# Reshaping a minibinder for an AsnC family regulator

The target was an AsnC family transcriptional regulator from Roseobacteraceae.

Target sequence: MLDDIDRRILRQFQAEPSLSVSELADRARVTPAMCWRRLEKMESNGVILGQEAIIDWAALGYAVEVSLRFTLEKAEPRAFDEFLAEARKVPEVLEIQTFLGRVDVRLSVIAKDLAHYQSLYRDRILTLPHVADIEALMHIARIKSDKVLPV

Starting minibinder: GERFDDYDEARDEFIDRLEEVIDEIEDSDEDEIAHAELRNSDGELEAYFRIFKDGDDVYAVFGVRNSDLREELLDYQFRVYDLFANN

Co-folded model of the target and the binder:
């Protein structure tokens, strides 16, 4: 169970993971020694899983991001496995999510421009097996997300 | 009733609605900018589109079930996306 000290440290750490332990401790109003011990404990017991870089794909030349949602034809027992195997081969597919319900699979797809996306859609997406329905959602305005968990 | 003629008319109206939306999209201040559905004679959804705002975000959604429509709608899908990307 996280106590108040742990929660104060986590709030500051999540907001600015690049803080030194001294800076973090100061903001969390604990000693540096306490801060070190609590961070080490939270890392060792899996409360802190790690850190991840958030990259602006547009800065790397990927201007198009599309969410593709699929409903599969489920007559074949291997439909999910075969779809997933082919989808994993597409480099522009950044993320694959599977669901129970109306939508079976969602792909997060990036492309350099609309012409690239058009070629990708025609050549790679339309050839995916067992597709009954495709829903394309295009993100037109990109909002940067601060993923801060309430602690 | 008139099986293929009725569906062909519905399909043509769906496409016409897309053309209207593309021509009119800049004039709307509403959160729901446009939508249309194409259904077959059994009432099943064959295709749809929806364009809407959520705060500062604009979203375009294109759904297609009928494989014959996938290639045809791809061109309109890009025309809508291009309007948003350039404007």
């Amino acid at each position: 169970m996280l106590d108040d000290i742990d929660r104060r440290i986590l709030r500051q750490f999540q907001a600015e993971p690049s803080l030194s332990v001294s800076e973090l401790a100061d903001r969390a109003r604990v000693t540096p020694a306490m801060c070190w011990r609590r961070l080490e404990k939270m890392e060792s017991n899996g409360v802190i899983l790690g850190q991840e870089a958030i990259i602006d794909w547009a800065a790397l030349g990927y201007a198009v991001e599309v969410s593709l949602r699929f409903t599969l034809e489920k007559a074949e027992p291997r439909a999910f496995d075969e779809f997933l195997a082919e989808a994993r081969k597409v480099p522009e597919v950044l993320e694959i999510q599977t669901f129970l319900g109306r939508v079976d699979v969602r792909l997060s797809v990036i492309a350099k421009d609309l012409a690239h996306y058009q070629s990708l859609y025609r050549d790679r997406i339309l050839t995916l097996p067992h597709v009954a329905d495709i829903e394309a959602l295009m993100h037109i305005a990109r909002i940067k997300s601060d993923k801060v968990l309430p602690v | 009733g008139e099986r293929f003629d009725d569906y062909d008319e519905a399909r043509d109206e769906f496409i016409d609605r897309l053309e209207e939306v593309i021509d009119e999209i800049e004039d709307s201040d509403e959160d729901e900018i446009a939508h249309a559905e194409l259904r077959n004679s059994d009432g099943e959804l064959e295709a749809y589109f929806r364009i809407f705002k959520d705060g500062d975000d604009v979203y375009a959604v294109f759904g297609v079930r009928n494989s014959d429509l996938r290639e045809e709608l791809l061109d309109y899908q890009f025309r809508v996306y291009d309007l948003f990307a350039n404007n």

Every structure and every effect on binding described here was predicted by computation rather than measured.

## The paired strands and the neighboring helix

We begin in the binder's third strand, with isoleucine in place of Gly63. The predicted effect was negative. Glycine had only grazed the target's Ile134 and Glu135, and with isoleucine no reliable bound arrangement emerged. Perhaps there was no room for a branched side chain.

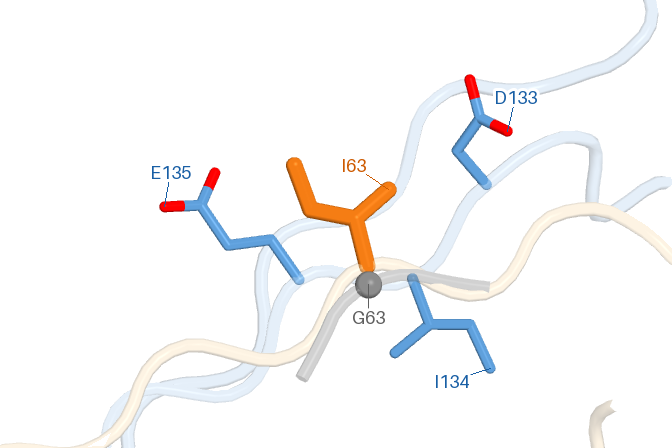
Isoleucine in place of Gly63, with the old residue gray, the new one orange, and the target's Asp133, Ile134 and Glu135 blue. Throughout, dashed lines are the polar contacts of just the one model drawn; some don't hold up in repeat predictions, and the text doesn't count them.

Valine in place of Phe84, in the binder's second helix, was computed to be roughly neutral. Valine still rested against the target's Ile140 and also reached Ala141, while the binder's Asp57 and Val58 gained polar contacts nearby. The aromatic ring seemed dispensable, but the starting design stayed.

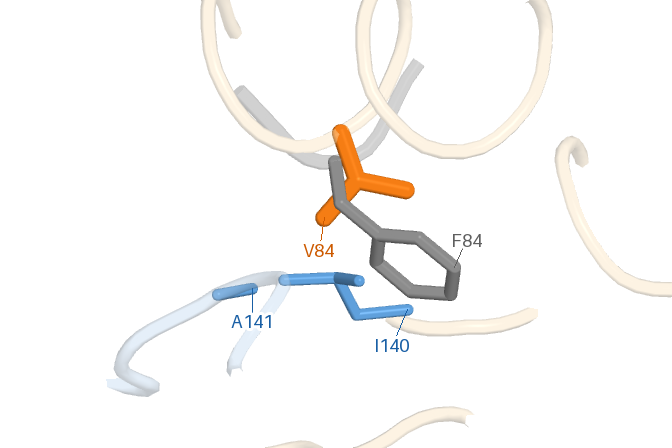
Valine in place of Phe84, beside the target's Ile140 and Ala141.

The next variant paired asparagine in place of Tyr48, in the second strand, with leucine in place of Val64, in the third. The predicted effect was again about neutral, and neither was kept. Asparagine gave up tyrosine's hydrogen bond and packing with the target's Glu135, while leucine preserved the backbone bond to its Ile134. Gains elsewhere, including a salt bridge from the binder's Asp57 to the target's Arg142, may have compensated.

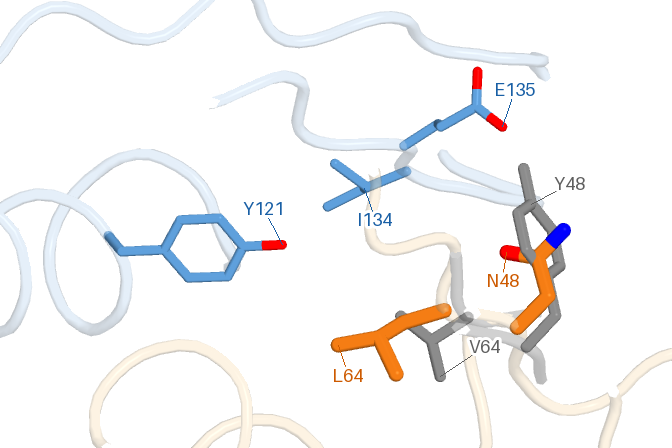
Leucine in place of Val64 and asparagine in place of Tyr48, with the target's Tyr121, Ile134 and Glu135.

Then came valine in place of Ala60, in the third strand, with alanine in place of Phe78, in the second helix. The predicted effect was strongly positive. Valine kept the backbone bond to the target's Met138 and added packing against it. Phenylalanine had touched the target's Tyr117 and Gln118, whereas alanine met only Gln118. Shifting bulk from helix to strand may have improved the fit, though neither replacement could be credited alone. This became the best design so far.

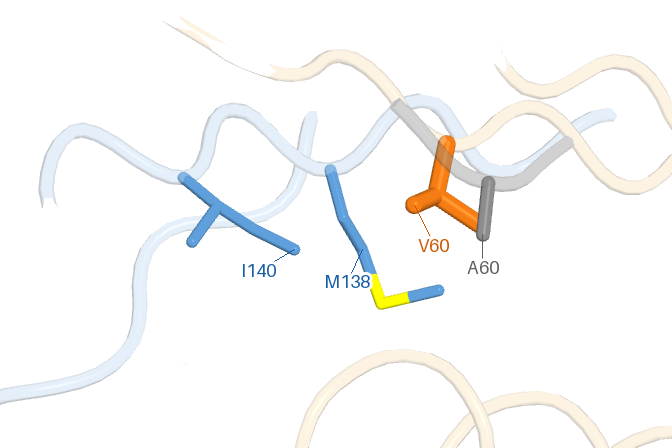
Valine in place of Ala60, next to the target's Met138 and Ile140.

## Where helix meets helix

On that background, asparagine in place of Leu74, in the second helix, was computed to be strongly unfavorable. Leucine had lain against the target's Gln118, Tyr121 and Arg122. Asparagine hydrogen-bonded to the Gln118 backbone but let go of Arg122, which also lost its salt bridge with the binder's Glu71. A short polar group was probably poor cover for this patch.

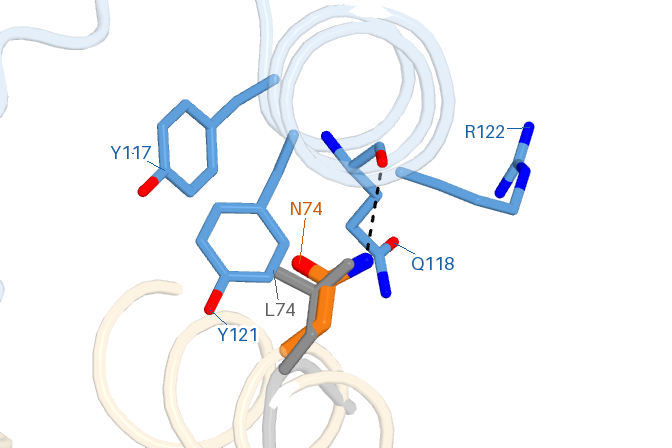
Asparagine in place of Leu74, facing the target's Tyr117, Gln118, Tyr121 and Arg122.

With methionine in place of Leu74, the predicted effect was positive. Methionine retained leucine's partners and added the target's Tyr117, plausibly because a long, flexible, nonpolar chain could spread along the helix. The binder's Gln77 moved its hydrogen bond from that tyrosine to the backbone of the target's Ala136, while the binder's Val60 lost its packing with the target's Met138. Met74 joined Val60 and Ala78 in the best design so far.

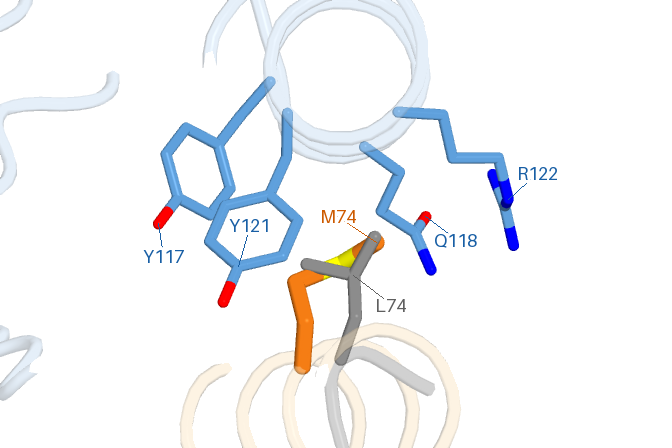
Methionine in place of Leu74, facing the target's Tyr117, Gln118, Tyr121 and Arg122.

## Around the target's Ile134

Serine in place of Val64, in the third strand, came together with glutamine in place of Asn87, at the binder's tail. The pair was computed to be strongly unfavorable. Serine maintained the backbone bond to the target's Ile134, but the binder's Arg70 lost its hydrogen bond to the target's Val131 backbone. Position 87 had no lasting contact before or after, leaving its role unclear.

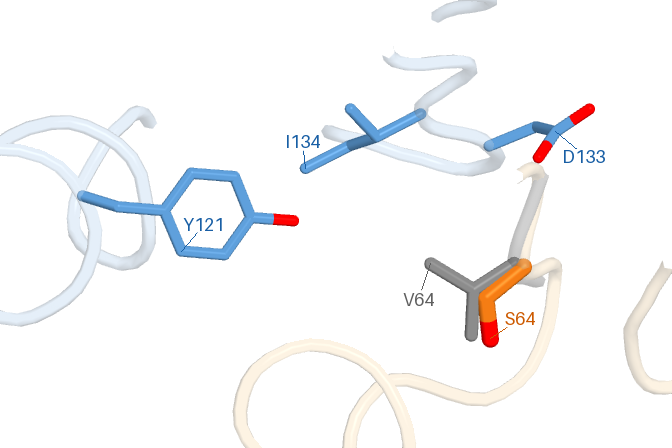
Serine in place of the binder's Val64, near the target's Tyr121, Asp133 and Ile134.

For tryptophan in place of Arg70 and methionine in place of Gln77, both in the second helix, the predicted effect was strongly negative. Arginine had leaned on the target's Leu126 and Ile134 while hydrogen-bonding to the backbone of Val131 and Ala132, and glutamine had bonded to that of Ala136. The variant could not be placed on the target with confidence, so the blame could not be divided.

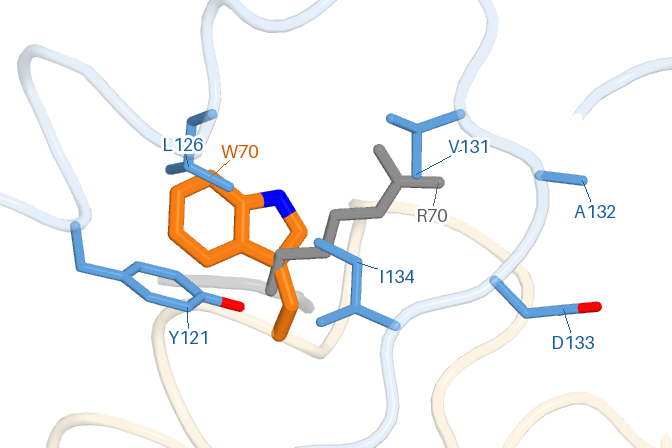
Tryptophan in place of Arg70, laid onto the earlier design's pose, with the target's Tyr121, Leu126 and Val131 through Ile134.

Back in the third strand, methionine in place of Val61 was computed to be unfavorable. Both side chains touched the target's Glu135 and Leu137. The binder's Gln77 lost its packing with the target's Ala136, while the binder's Tyr81 gained contacts, so these changes offered no clear explanation.

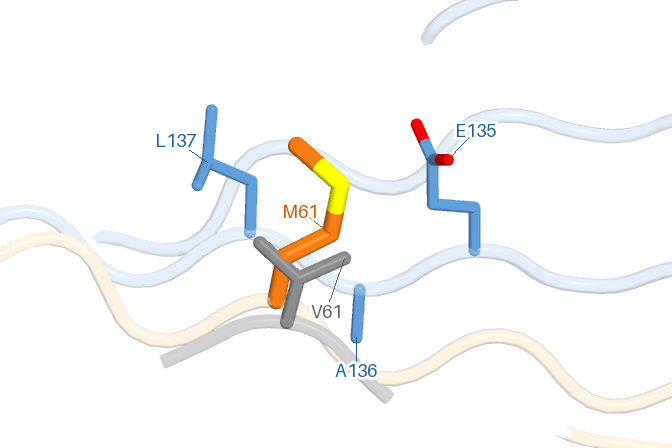
Methionine in place of Val61, alongside the target's Glu135, Ala136 and Leu137.

When methionine in place of Val61 was combined with tryptophan in place of Arg70, the predicted effect was negative. Methionine now touched the target's Leu137 but not Glu135. Tryptophan covered the target's Leu126, Val131, Ala132 and Ile134, and its backbone bonded to Tyr121, yet arginine's hydrogen bonds were gone. Broader packing apparently did not make up the losses.

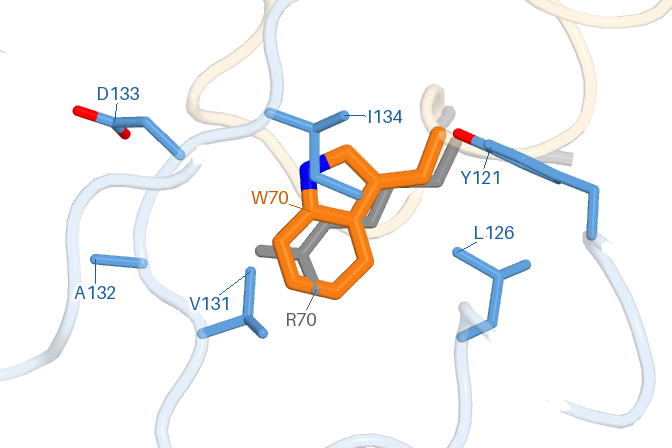
Tryptophan in place of Arg70, among the target's Tyr121, Leu126 and Val131 through Ile134.

On its own, tryptophan in place of Arg70 was computed to be strongly unfavorable. No dependable pose was found, possibly because a rigid ring could not reproduce arginine's hold on the target's backbone. Why the penalty had been milder alongside Met61 remained unexplained.

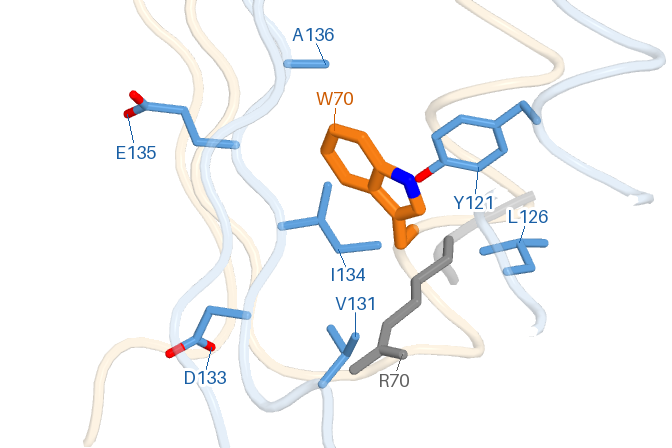
Tryptophan in place of Arg70, overlaid on the earlier design's pose, near the target's Tyr121, Leu126, Val131 and Ile134.

Another variant carried methionine in place of Phe62, in the third strand, and phenylalanine in place of Arg70. Its predicted effect was strongly negative, and its position on the target was uncertain. Phe62 had paired with the target's Ala136 through the backbone. Phenylalanine at position 70 had no side-chain donor for arginine's hydrogen bonds, though either replacement could have contributed.

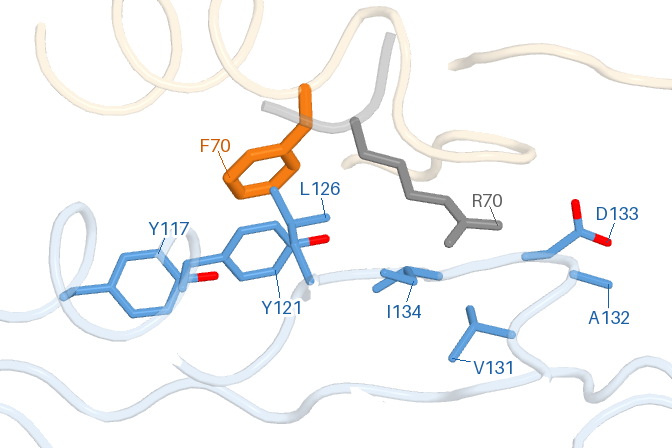
Phenylalanine in place of Arg70, with the target's Tyr117, Tyr121, Leu126 and Val131 through Ile134.

Serine in place of Val64, this time alone, had a negative predicted effect. Backbone pairing with the target's Ile134 survived, and a hydrogen bond to Asp133 appeared, but the binder's Arg70 again released the target's Val131. A nonpolar residue here may have helped steady that corner of the interface.

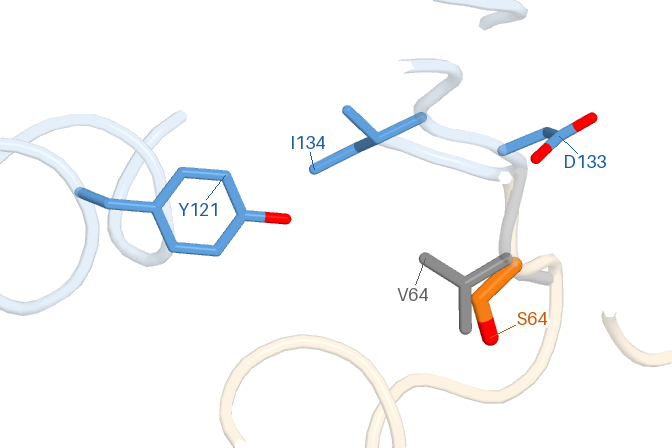
Serine in place of the binder's Val64, beside the target's Tyr121, Asp133 and Ile134.

## The second helix and the ends of the strand

Methionine in place of Gln77 was, by itself, computed to be strongly unfavorable. It lay against the target's Ala136, Leu137 and Met138 but could not donate glutamine's hydrogen bond to the Ala136 backbone. The bond from the binder's Arg70 to the target's Val131 also disappeared. This site seemed to value a polar partner over extra packing.

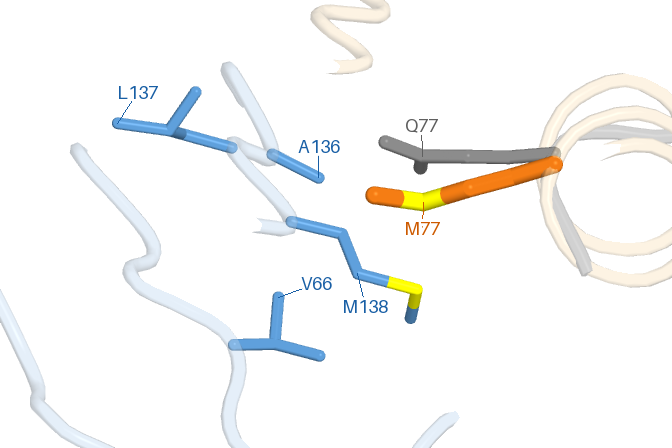
Methionine in place of Gln77, with the target's Val66, Ala136, Leu137 and Met138.

One residue along, tryptophan in place of Ala78 had a strongly negative predicted effect. Alanine had fitted against the target's Leu114 and Gln118, while tryptophan met the target's Val64, Asp113 and Leu114. The binder's Arg70, Asp75 and Gln77 all lost polar contacts, suggesting that the large ring disturbed the seating of the helix.

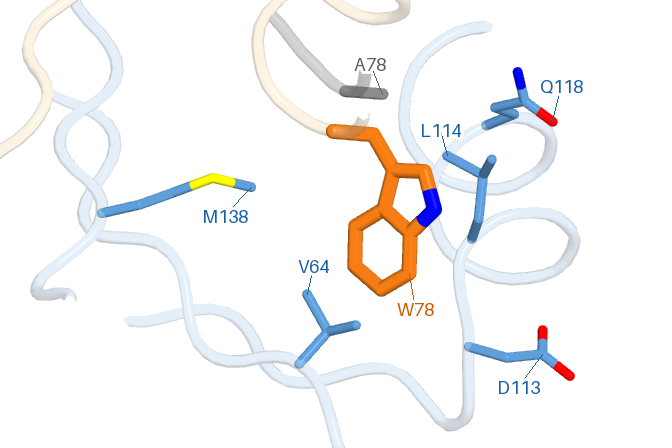
Tryptophan in place of Ala78, among the target's Val64, Asp113, Leu114, Gln118 and Met138.

Glutamate in place of Asp56, in a loop, and leucine in place of Phe62 were together computed to be strongly unfavorable. Position 56 still only brushed the target near Arg142, and leucine kept the backbone bond to its Ala136. However, the binder's Val61, Arg70 and Met74 lost packing with the target's Leu137, Ile134 and Tyr117, respectively. The fit may have loosened, despite a new salt bridge from the binder's Arg65 to the target's Asp133.

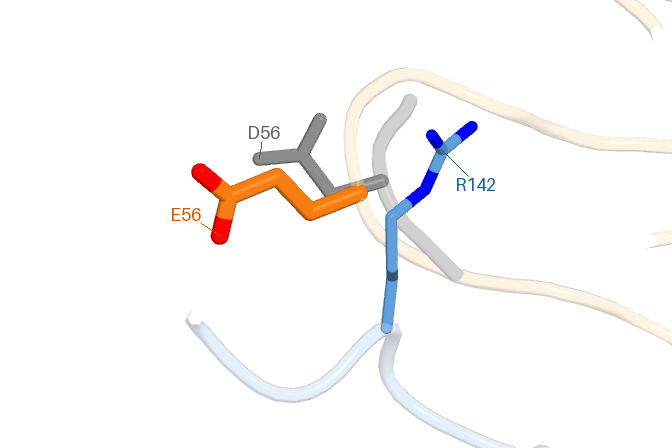
Glutamate in place of Asp56, near the target's Arg142.

With tyrosine in place of Arg70, the predicted effect was strongly negative. No trustworthy bound structure resulted. Even with a hydroxyl group, a ring seemed a poor substitute for arginine's flexible reach toward the target's Val131 and Ala132.

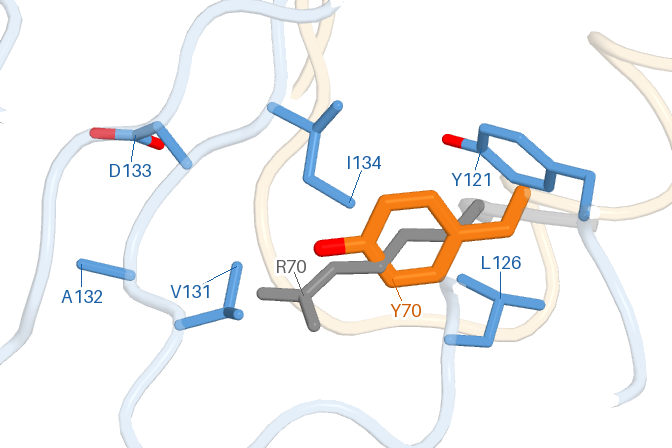
Tyrosine in place of Arg70, with the target's Tyr121, Leu126 and Val131 through Ile134.

Lysine in place of Asp75 and lysine in place of Tyr81, both in the second helix, were jointly computed to be strongly unfavorable, and the pose was left unresolved. Aspartate had hydrogen-bonded to the target's Gln118 and formed a salt bridge with Arg122, while tyrosine had nestled against the target's Leu114, Met138 and Ile140. Positive charge beside an arginine, or on a hydrophobic patch, could have been responsible.

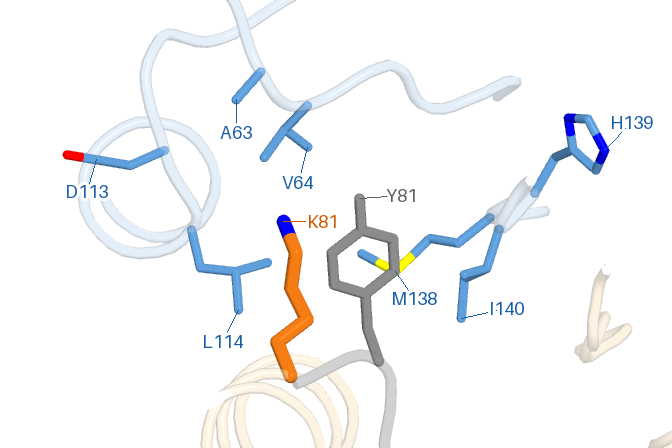
Lysine in place of Tyr81, laid onto the earlier design's pose, near the target's Leu114, Met138 and Ile140.

For lysine in place of Arg70, the predicted effect was negative. Lysine preserved the charge, the packing with the target's Leu126 and Ile134, and the bond to the Ala132 backbone, and its own backbone bonded to the target's Tyr121. It missed Val131, however, perhaps because its amine could not span what arginine's broader tip did.

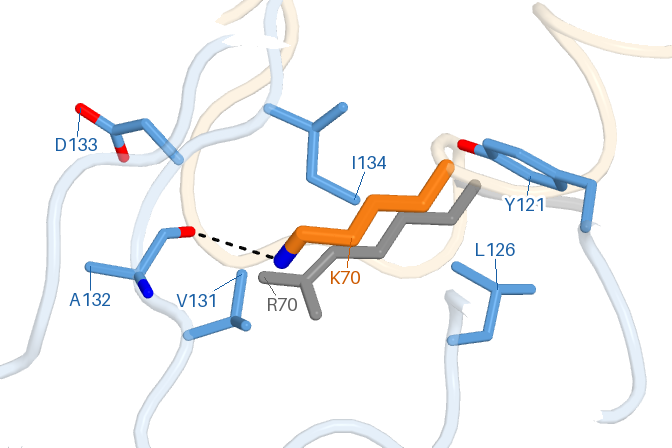
Lysine in place of Arg70, with the target's Tyr121, Leu126 and Val131 through Ile134.

## The whole interface

The best design overall carried valine in place of Ala60, methionine in place of Leu74 and alanine in place of Phe78. Relative to the start, the predicted effect was strongly positive, and the interface was modelled with confidence.

Final sequence: GERFDDYDEARDEFIDRLEEVIDEIEDSDEDEIAHAELRNSDGELEAYFRIFKDGDDVYVVFGVRNSDLREELMDYQARVYDLFANN

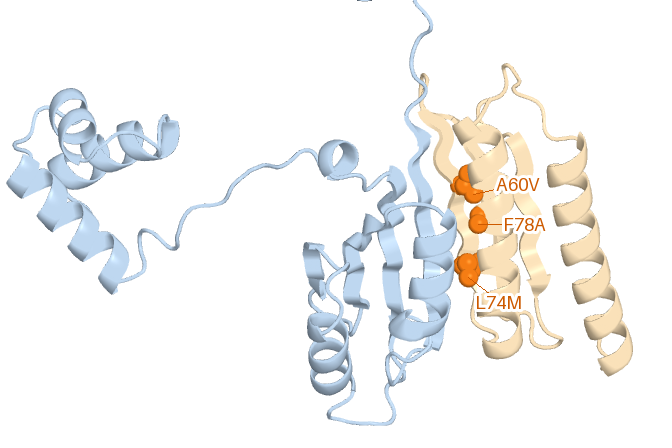
The final complex, with the target pale blue, the binder pale orange, and side chains that differ from the start as orange spheres.

So what did this target want? The predictions favored a binder strand pairing, through the backbone at positions 58, 60, 62 and 64, with the target's strand from Ile140 back to Ile134. Along it, they preferred glycine to isoleucine at 63, valine to methionine at 61, and a nonpolar side chain to serine at 64. Valine at 60 and alanine at 78 were favored as a pair.

On the binder's helix, they favored flexible, nonpolar methionine at 74, with arginine at 70 and glutamine at 77 donating hydrogen bonds to the target's backbone. An acid at 75 facing the target's Arg122 and tyrosine at 81 on its hydrophobic patch looked worth keeping, although they were tested only together. The predictions argued against aromatic rings at 70, a short polar residue at 74, great bulk at 78, lysines at both 75 and 81, and trading hydrogen bonds to the target's backbone for more packing.